Student: The site on the divalent-cation tolerance protein CutA, from Lacipirellulaceae, mixes aromatic rings, acidic side chains and an exposed loop backbone. How can a nanobody cover the rings while giving the polar groups partners? Here are the sequences.

Target: MLLEVTTTTGDRAIAERIAAELVDKRLAACVQITGPATSSYHWDGAIEITEEWLCTAKSSDDHWGAIQEVVSRLHPYDVPELIATEIVRVSDAYGAWLRRELASVEG

Starting nanobody: QVQLQESGGGSVQAGGSLKLSCAASGRPISDFAMGWFRQAPGQDREFVATIKRNGITHYADSVKGRFTISRDNAKNTGYLQMNSLKPEDTAVYYCAASSHPKASKERLFQYWGQGTQVTVSS

Folding the sequences together gives this model.
């Protein structure tokens, strides 16, 4: 099952380090860094508004546990966002490329 | 709310060791990320180390390999073991805690101790 996995951080350099390690270890075929995004949420009786960068990995469920380990180790947040959505459709050629990159030497 | 009290500071010669303690009261430390920060005279407060709720630790480059952050949830106390101390480690050391899920930077730490002086002589 192919997954799109997202984490967010207020420090673009951290997103870059996570992306580099996920690709280096073949835990993701591709990681996209997008942003800045405006994050809005309740905290301590008020709405906080902050700037963050999204780090989005193209991967599979076989790598979910290893991705959690990498993010947990590298991400400075106490409880970072880490969510996955299923890729329900992919073009044949792109899907074949993703699976080849993820099936190489595992980290 | 949580109150934090540092102890264990003092004077030591270069190459020596100290262990700082951060006793918490009011709430269990298992609810928080904890961190240590330090401030030398005339300098901004700087990050030293953090420990996440899940036990994973992060260190400033200047202290990696020499300092170890830990905690004992049963004693409601955090620790900073400081080995191979250098004169540039001289500072007031502050314990901090936060329940903010994005706690990593100083500004997101909600609760602070009063600080304990560490002095390292050459």
């Amino acid at each position: 099952m192919l997954l799109e996995v997202t984490t967010t951080t207020g420090d673009r350099a951290i997103a870059e380090r996570i992306a580099a390690e996920l690709v280096d270890k073949r835990l993701a075929a591709c990681v996209q860094i997008t942003g800045p995004a405006t994050s809005s949420y309740h905290w301590d009786g008020a709405i906080e508004i902050t700037e963050e960068w999204l780090c989005t990995a193209k991967s599979s469920d076989d790598h979910w546990g290893a991705i959690q380990e990498v993010v947990s180790r590298l991400h400075p947040y106490d409880v970072p966002e880490l969510i996955a959505t299923e890729i329900v459709r992919v073009s044949d050629a792109y899907g074949a490329w993703l699976r080849r990159e993820l099936a190489s030497v595992e980290g | 709310q949580v109150q934090l009290q540092e102890s264990g500071g003092g004077s030591v010669q270069a190459g020596g060791s100290l262990k700082l303690s951060c006793a918490a009261s009011g709430r269990p430390i298992s609810d928080f990320a904890m961190g240590w920060f330090r401030q030398a005279p005339g300098q901004d407060r700087e990050f030293v180390a953090t420990i996440k709720r899940n036990g994973i630790t992060h260190y400033a480059d200047s202290v990696k390999g020499r300092f170890t952050i830990s905690r004992d949830n049963a004693k409601n106390t955090g620790y900073l073991q400081m080995n191979s101390l250098k004169p540039e480690d001289t500072a007031v050391y502050y314990c901090a805690a936060s329940s903010h899920p994005k706690a990593s930077k100083e500004r997101l730490f909600q609760y602070w101790g009063q600080g304990t002086q560490v002095t390292v002589s050459s």

Tutor: It begins with CDR3 lying against target Tyr41 and Trp43 and pairing with the backbone of target Asp78 and Val79. Nanobody Arg53 and Lys102 form salt bridges with target Asp78 and Glu52, respectively. Numbering runs sequentially along each chain, with no antibody scheme. All structures and binding effects here are calculated, and only experiments could confirm them.

Student: What happens with the nanobody mutations P101G and A103S, in CDR3?

Tutor: Predicted binding is much weaker, and no reliable complex emerges. Both original residues hydrogen-bond to the target Asp78 backbone, and Pro101 also meets target Trp43 and Val79. Glycine may loosen a loop that proline holds in shape, though serine could share the blame.

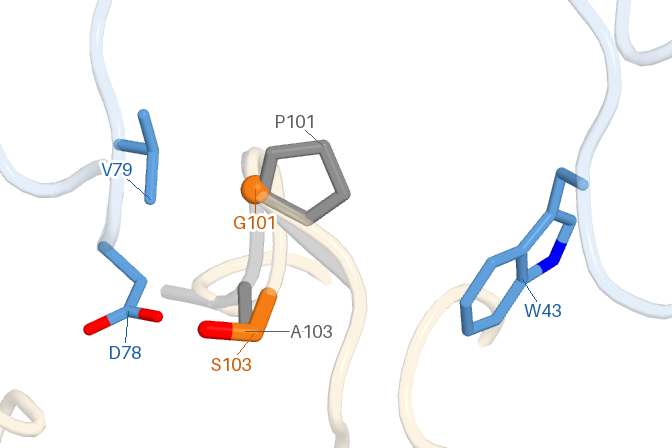
P101G and A103S near target Trp43, Asp78 and Val79, with old side chains gray, new ones orange and target residues blue. The close-ups each come from a single predicted structure, whose polar contacts are dashed; some don't hold up in repeat predictions, and the text doesn't count them.

Student: And A33Y in CDR1 with L108R in CDR3?

Tutor: The pair outperforms the start in silico and becomes the working design. Tyr33 rests against target Asp78, as alanine did. Leu108 grazed target Glu48, whereas Arg108 brushes target Trp43 and Asp44. Nearby, nanobody His100 trades hydrogen bonds with target Tyr41 and Glu48 for one with the target His42 backbone. A larger ring and a positive charge plausibly suit these acidic surroundings, but their effects cannot be separated.

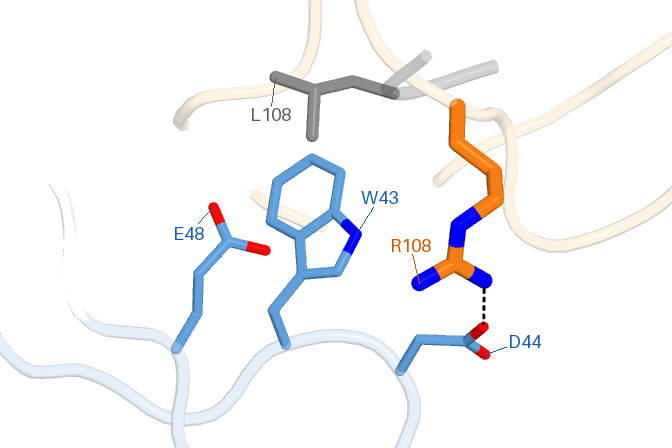
L108R beside target Trp43, Asp44 and Glu48.

Student: How about K102E, A103W and Q110N?

Tutor: They are predicted to be highly damaging, leaving the binding mode uncertain. Lys102 lay against target Tyr41 and Tyr77 and paired with Glu52, which a glutamate would probably repel. Tryptophan may also crowd the backbone bond at 103. Gln110 had only skimmed target Asp44.

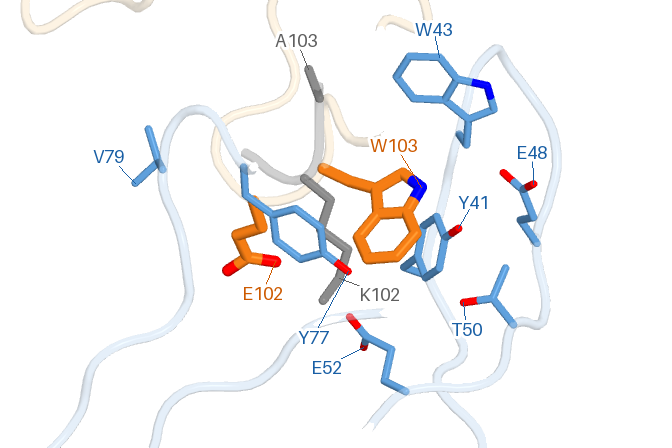
A103W and K102E with target Tyr41, Trp43, Glu48, Thr50, Glu52, Tyr77 and Val79.

Student: What do Y33H, K102Y and R107Y do?

Tutor: This design underperforms badly in silico and finds no dependable placement. Besides changing the ring against target Asp78, it removes the salt bridges from Lys102 to target Glu52 and from Arg107 to target Glu48. Tyrosine could cover the neighboring aromatics, but cannot supply the missing charge.

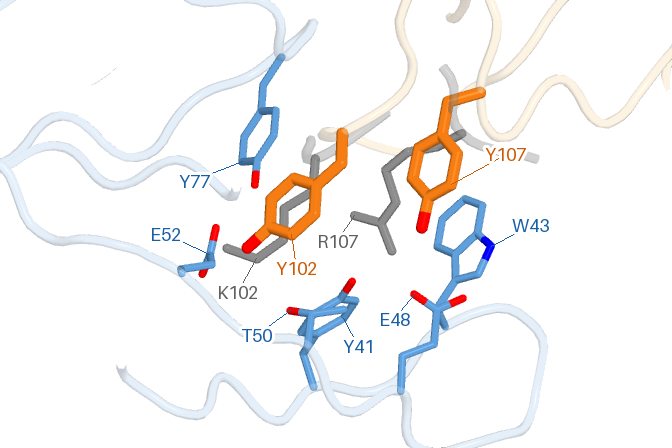
K102Y and R107Y among target Tyr41, Trp43, Glu48, Thr50, Glu52 and Tyr77.

Student: Suppose we take P101K and A103M.

Tutor: The predicted effect is strongly deleterious, with no trustworthy structure. Although the original hydrogen bonds to target Asp78 and Val79 use backbone atoms, side chains influence where that backbone can sit. Long, flexible ones may disturb the fit.

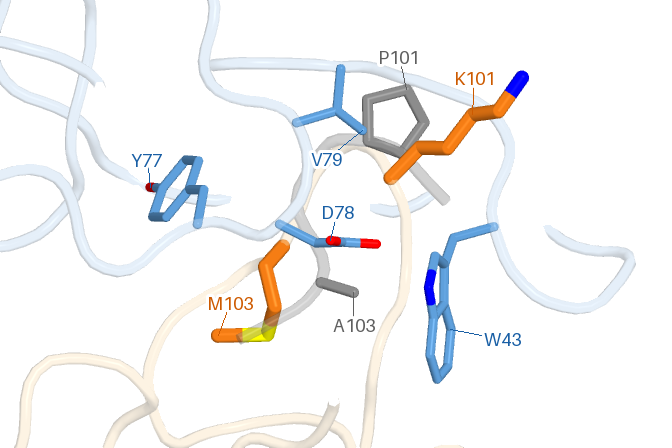
P101K and A103M near target Trp43, Tyr77, Asp78 and Val79.

Student: What about S99D alone, in CDR3?

Tutor: It is predicted to be beneficial and joins the working design. Neither serine nor aspartate keeps a lasting contact with the target, so the contacts do not explain the gain. An effect on the loop's shape is one possibility.

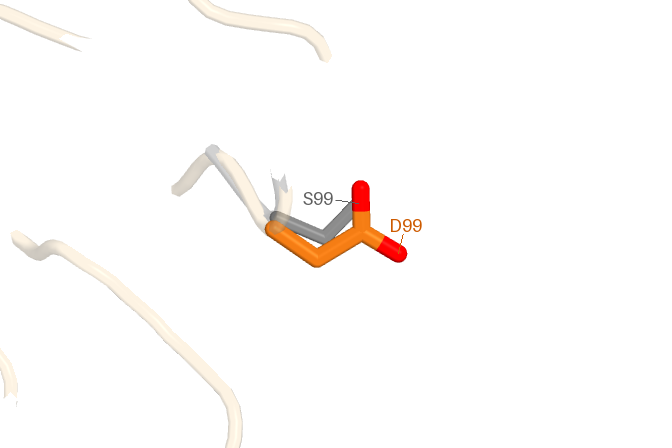
S99D, with no target residue close enough to be drawn.

Student: And Y33M, R108K and, in CDR2, N54S?

Tutor: Predicted binding is weaker. Met33 still meets target Asp78, while Ser54 loses asparagine's faint contact with target Ser72. Lys108 engages more closely than arginine did, lying against target Tyr41 and Trp43 and forming a salt bridge with Glu48. However, nanobody Arg107 lets go of those same rings, so one residue may simply displace another.

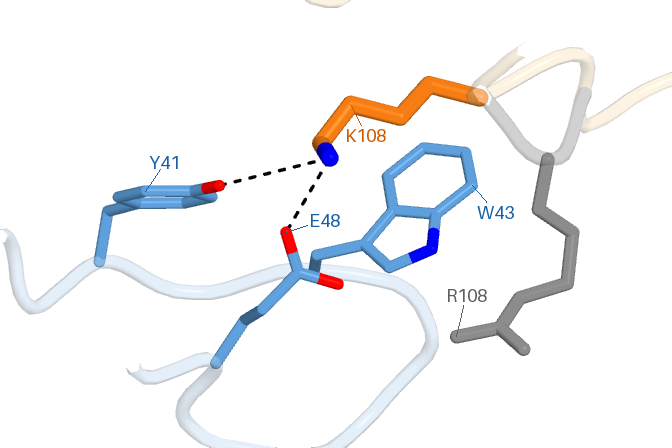
R108K beside target Tyr41, Trp43 and Glu48.

Student: How do Y33R and S104R fare?

Tutor: They underperform severely in silico, and the complex is poorly defined. Tyr33 sat against target Asp78 and Ser104 against target Pro76. Arginine might seem a natural partner for aspartate, but adding such long, charged side chains may overcrowd this loop.

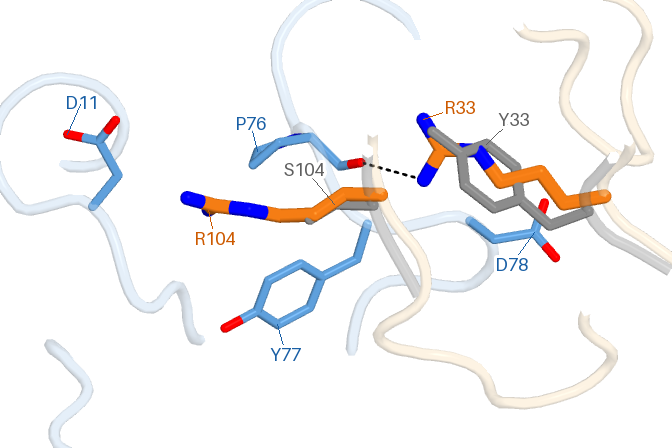
S104R and Y33R near target Asp11, Pro76, Tyr77 and Asp78.

Student: What comes of Y33A with R108Y?

Tutor: The combination is predicted to be deleterious. Ala33 still touches target Asp78. Tyr108 replaces arginine's glancing contacts with hydrogen bonds to target Tyr41 and Glu48 and packing against Trp43. Yet nanobody Arg107 and His100 lose their bonds to target Tyr41 and His42, and nanobody Arg53 leaves target Val79. Those losses, or the missing ring at 33, may outweigh the gains.

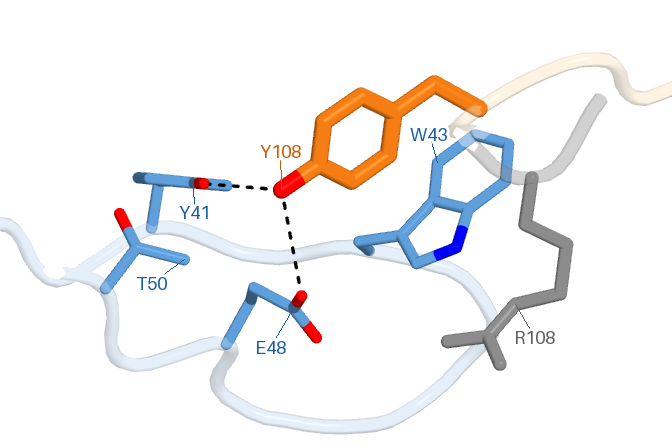
R108Y with target Tyr41, Trp43, Glu48 and Thr50.

Student: And H100N, S104T and Q110N, all in CDR3?

Tutor: Predicted binding is stronger, making this the working design. Asn100 stays against both target rings and hydrogen-bonds to Tyr41, where histidine bonded to the His42 backbone. Thr104 extends serine's contact with target Pro76 to Tyr77. Asn110 adds a hydrogen bond to target Asp44 and contact with Trp43. Nanobody Asp99 and Arg108 now bond to target Trp43 and Thr50, respectively, although nanobody Arg107 releases the rings and Lys52 loses a bond to target Ser72. Compact polar groups seem to fit well together, but no single mutation can take the credit.

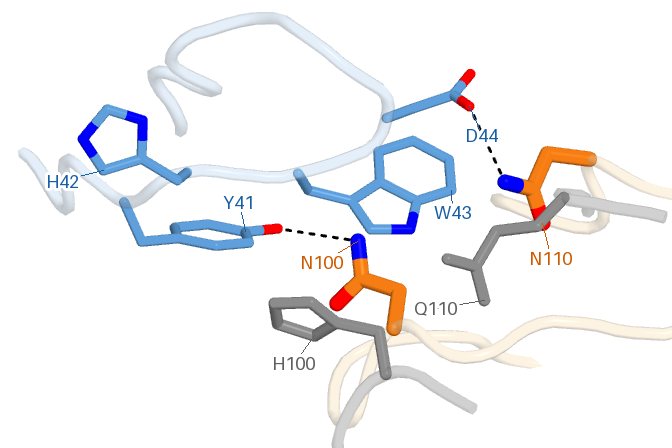
H100N and Q110N beside target Tyr41, His42, Trp43 and Asp44.

Student: What happens with N100D, A103S and N110F?

Tutor: They are predicted to be very damaging, and no convincing arrangement appears. Aspartate loses the hydrogen-bond donor that Asn100 offered near target Tyr41 and brings negative charge to an acidic site. Phenylalanine cannot reproduce Asn110's bond to target Asp44. Serine again alters the residue paired with target Asp78.

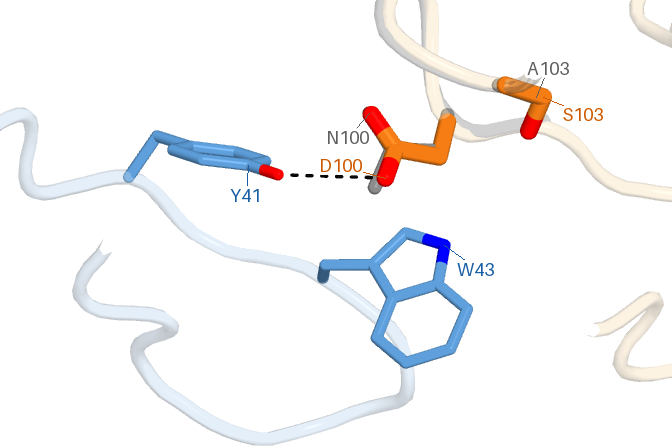
N100D and A103S with target Tyr41 and Trp43.

Student: How about D99Q with A103V?

Tutor: Computed binding is far weaker, without a settled geometry. Asp99 was hydrogen-bonded to target Trp43, presumably accepting from the ring NH, and the longer glutamine may miss that spacing. Branched valine could also hinder the backbone pairing with target Asp78.

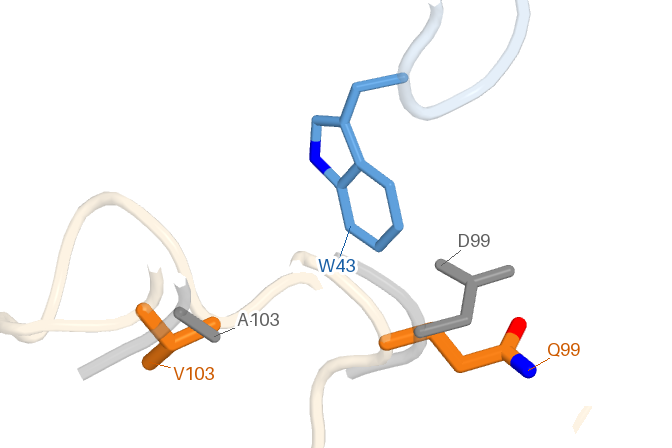
A103V and D99Q with target Trp43.

Student: And N100Q by itself?

Tutor: It underperforms by a wide margin in silico. Gln100 keeps contact with target Trp43 but loses Tyr41, and the nanobody shifts. The hydrogen bonds from nanobody Asp99 to target Trp43 and from Arg108 to target Thr50 disappear too. The amide is the same and only a methylene is added, which suggests that its exact reach matters.

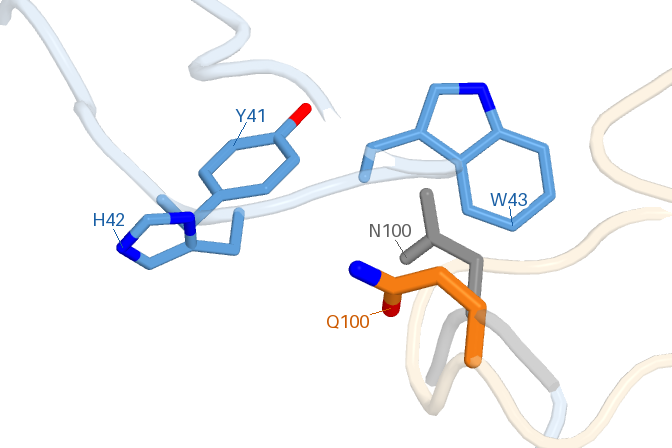
N100Q beside target Tyr41, His42 and Trp43.

Student: What do D99L, P101I and K102N do?

Tutor: Their predicted effect is sharply deleterious, and the docking is unreliable. Leucine cannot accept Asp99's hydrogen bond from target Trp43, isoleucine lacks proline's constraint beside target Val79, and asparagine cannot form Lys102's salt bridge with target Glu52. Any of these could contribute.

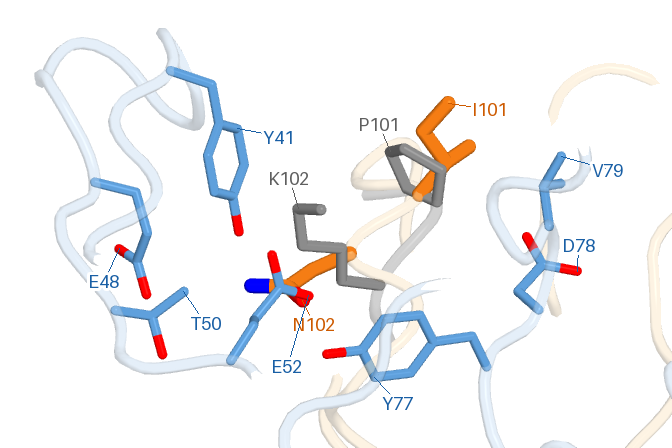
K102N and P101I, laid onto the earlier design's pose, with target Tyr41, Glu48, Thr50, Glu52, Tyr77, Asp78 and Val79.

Student: Suppose Y33R comes with A103R.

Tutor: Predicted binding is greatly weakened. Arg33 turns tyrosine's packing against target Asp78 into a salt bridge, but Arg103 loses alanine's backbone bond to that residue and finds no stable partner. Nanobody Thr104 leaves target Pro76, and nanobody Ile56 leaves target Ser72. The new charge pair apparently cannot compensate for the poorer fit.

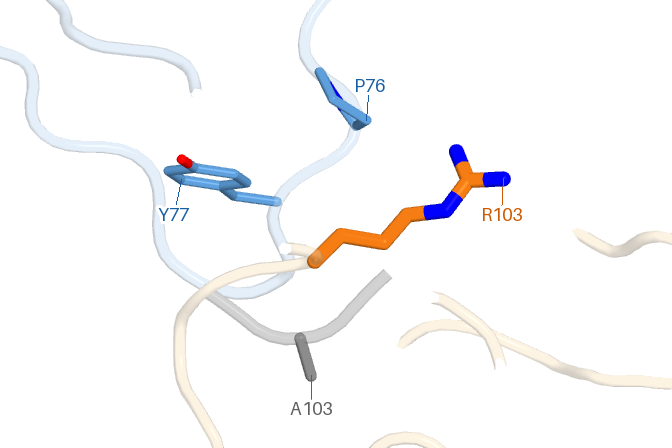
A103R near target Pro76 and Tyr77.

Student: And Y33H with R108M?

Tutor: This design markedly underperforms in silico. His33 remains against target Asp78. Met108 keeps contact with target Trp43 but gives up arginine's salt bridge to Glu48 and hydrogen bond to Thr50, while nanobody Ile56 loses target Ser72. Nonpolar contact alone seems insufficient here, though histidine may contribute to the decline.

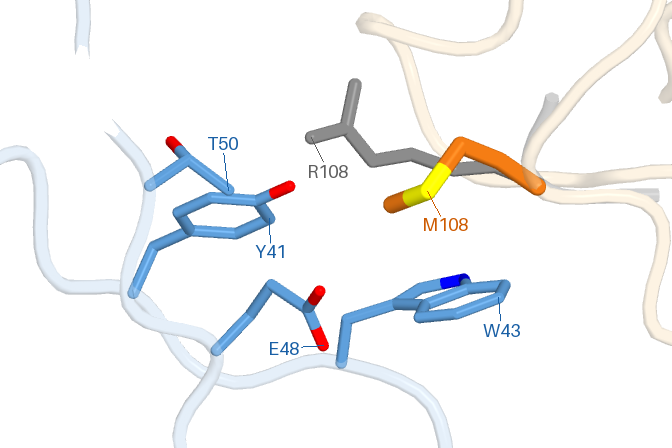
R108M beside target Tyr41, Trp43, Glu48 and Thr50.

Student: What about N54S, R108Y and N110Q?

Tutor: They are predicted to be severely damaging, and the nanobody's position becomes doubtful. Asn54 only grazed target Ser72, so likelier causes are the loss of Arg108's charge beside target Glu48 and the lengthening of the amide bonded to target Asp44.

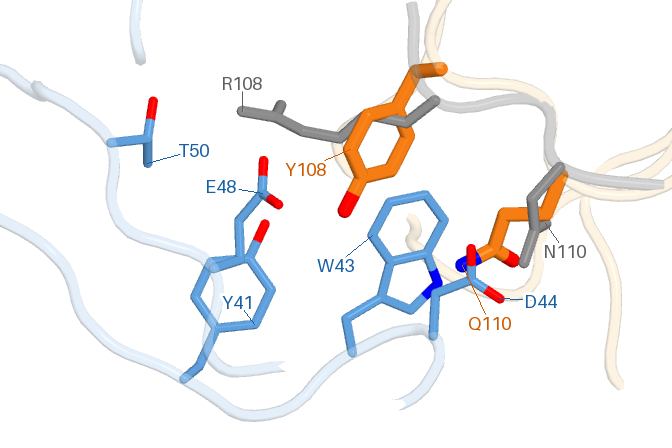
R108Y and N110Q, laid onto the earlier design's pose, with target Tyr41, Trp43, Asp44, Glu48 and Thr50.

Student: Which design comes out best overall?

Tutor: The one carrying A33Y, S99D, H100N, S104T, L108R and Q110N. Its predicted binding is much stronger than the start's, and its interface is modelled with confidence.

Final nanobody: QVQLQESGGGSVQAGGSLKLSCAASGRPISDFYMGWFRQAPGQDREFVATIKRNGITHYADSVKGRFTISRDNAKNTGYLQMNSLKPEDTAVYYCAASDNPKATKERRFNYWGQGTQVTVSS

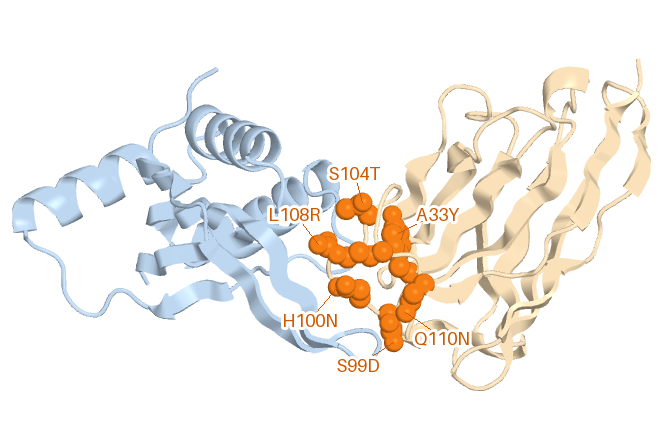
The whole final complex, with the target pale blue, the nanobody pale orange and side chains that differ from the start as orange spheres.

Student: So what does this target want from a binder?

Tutor: The predictions favor a CDR3 that pairs with the backbone of target Asp78 and Val79, using rigid Pro101 and small Ala103. Every design replacing either falls far behind in silico, though always alongside other mutations. Nanobody Tyr33, Lys52 and Arg53 surround target Asp78, and Thr104 covers target Pro76 and Tyr77.

Around target Tyr41, Trp43 and Asp44, they favor short polar side chains: Asp99, Asn100 and Asn110. Target Glu52 and Glu48 are best served by Lys102 and Arg108, which offer positive charge while lying against aromatic rings.

They argue against removing those charges, adding bulk at 103 or lengthening Asn100 to glutamine. They also discourage chasing a new salt bridge or aromatic contact when it costs the neighboring residues their hold on the target.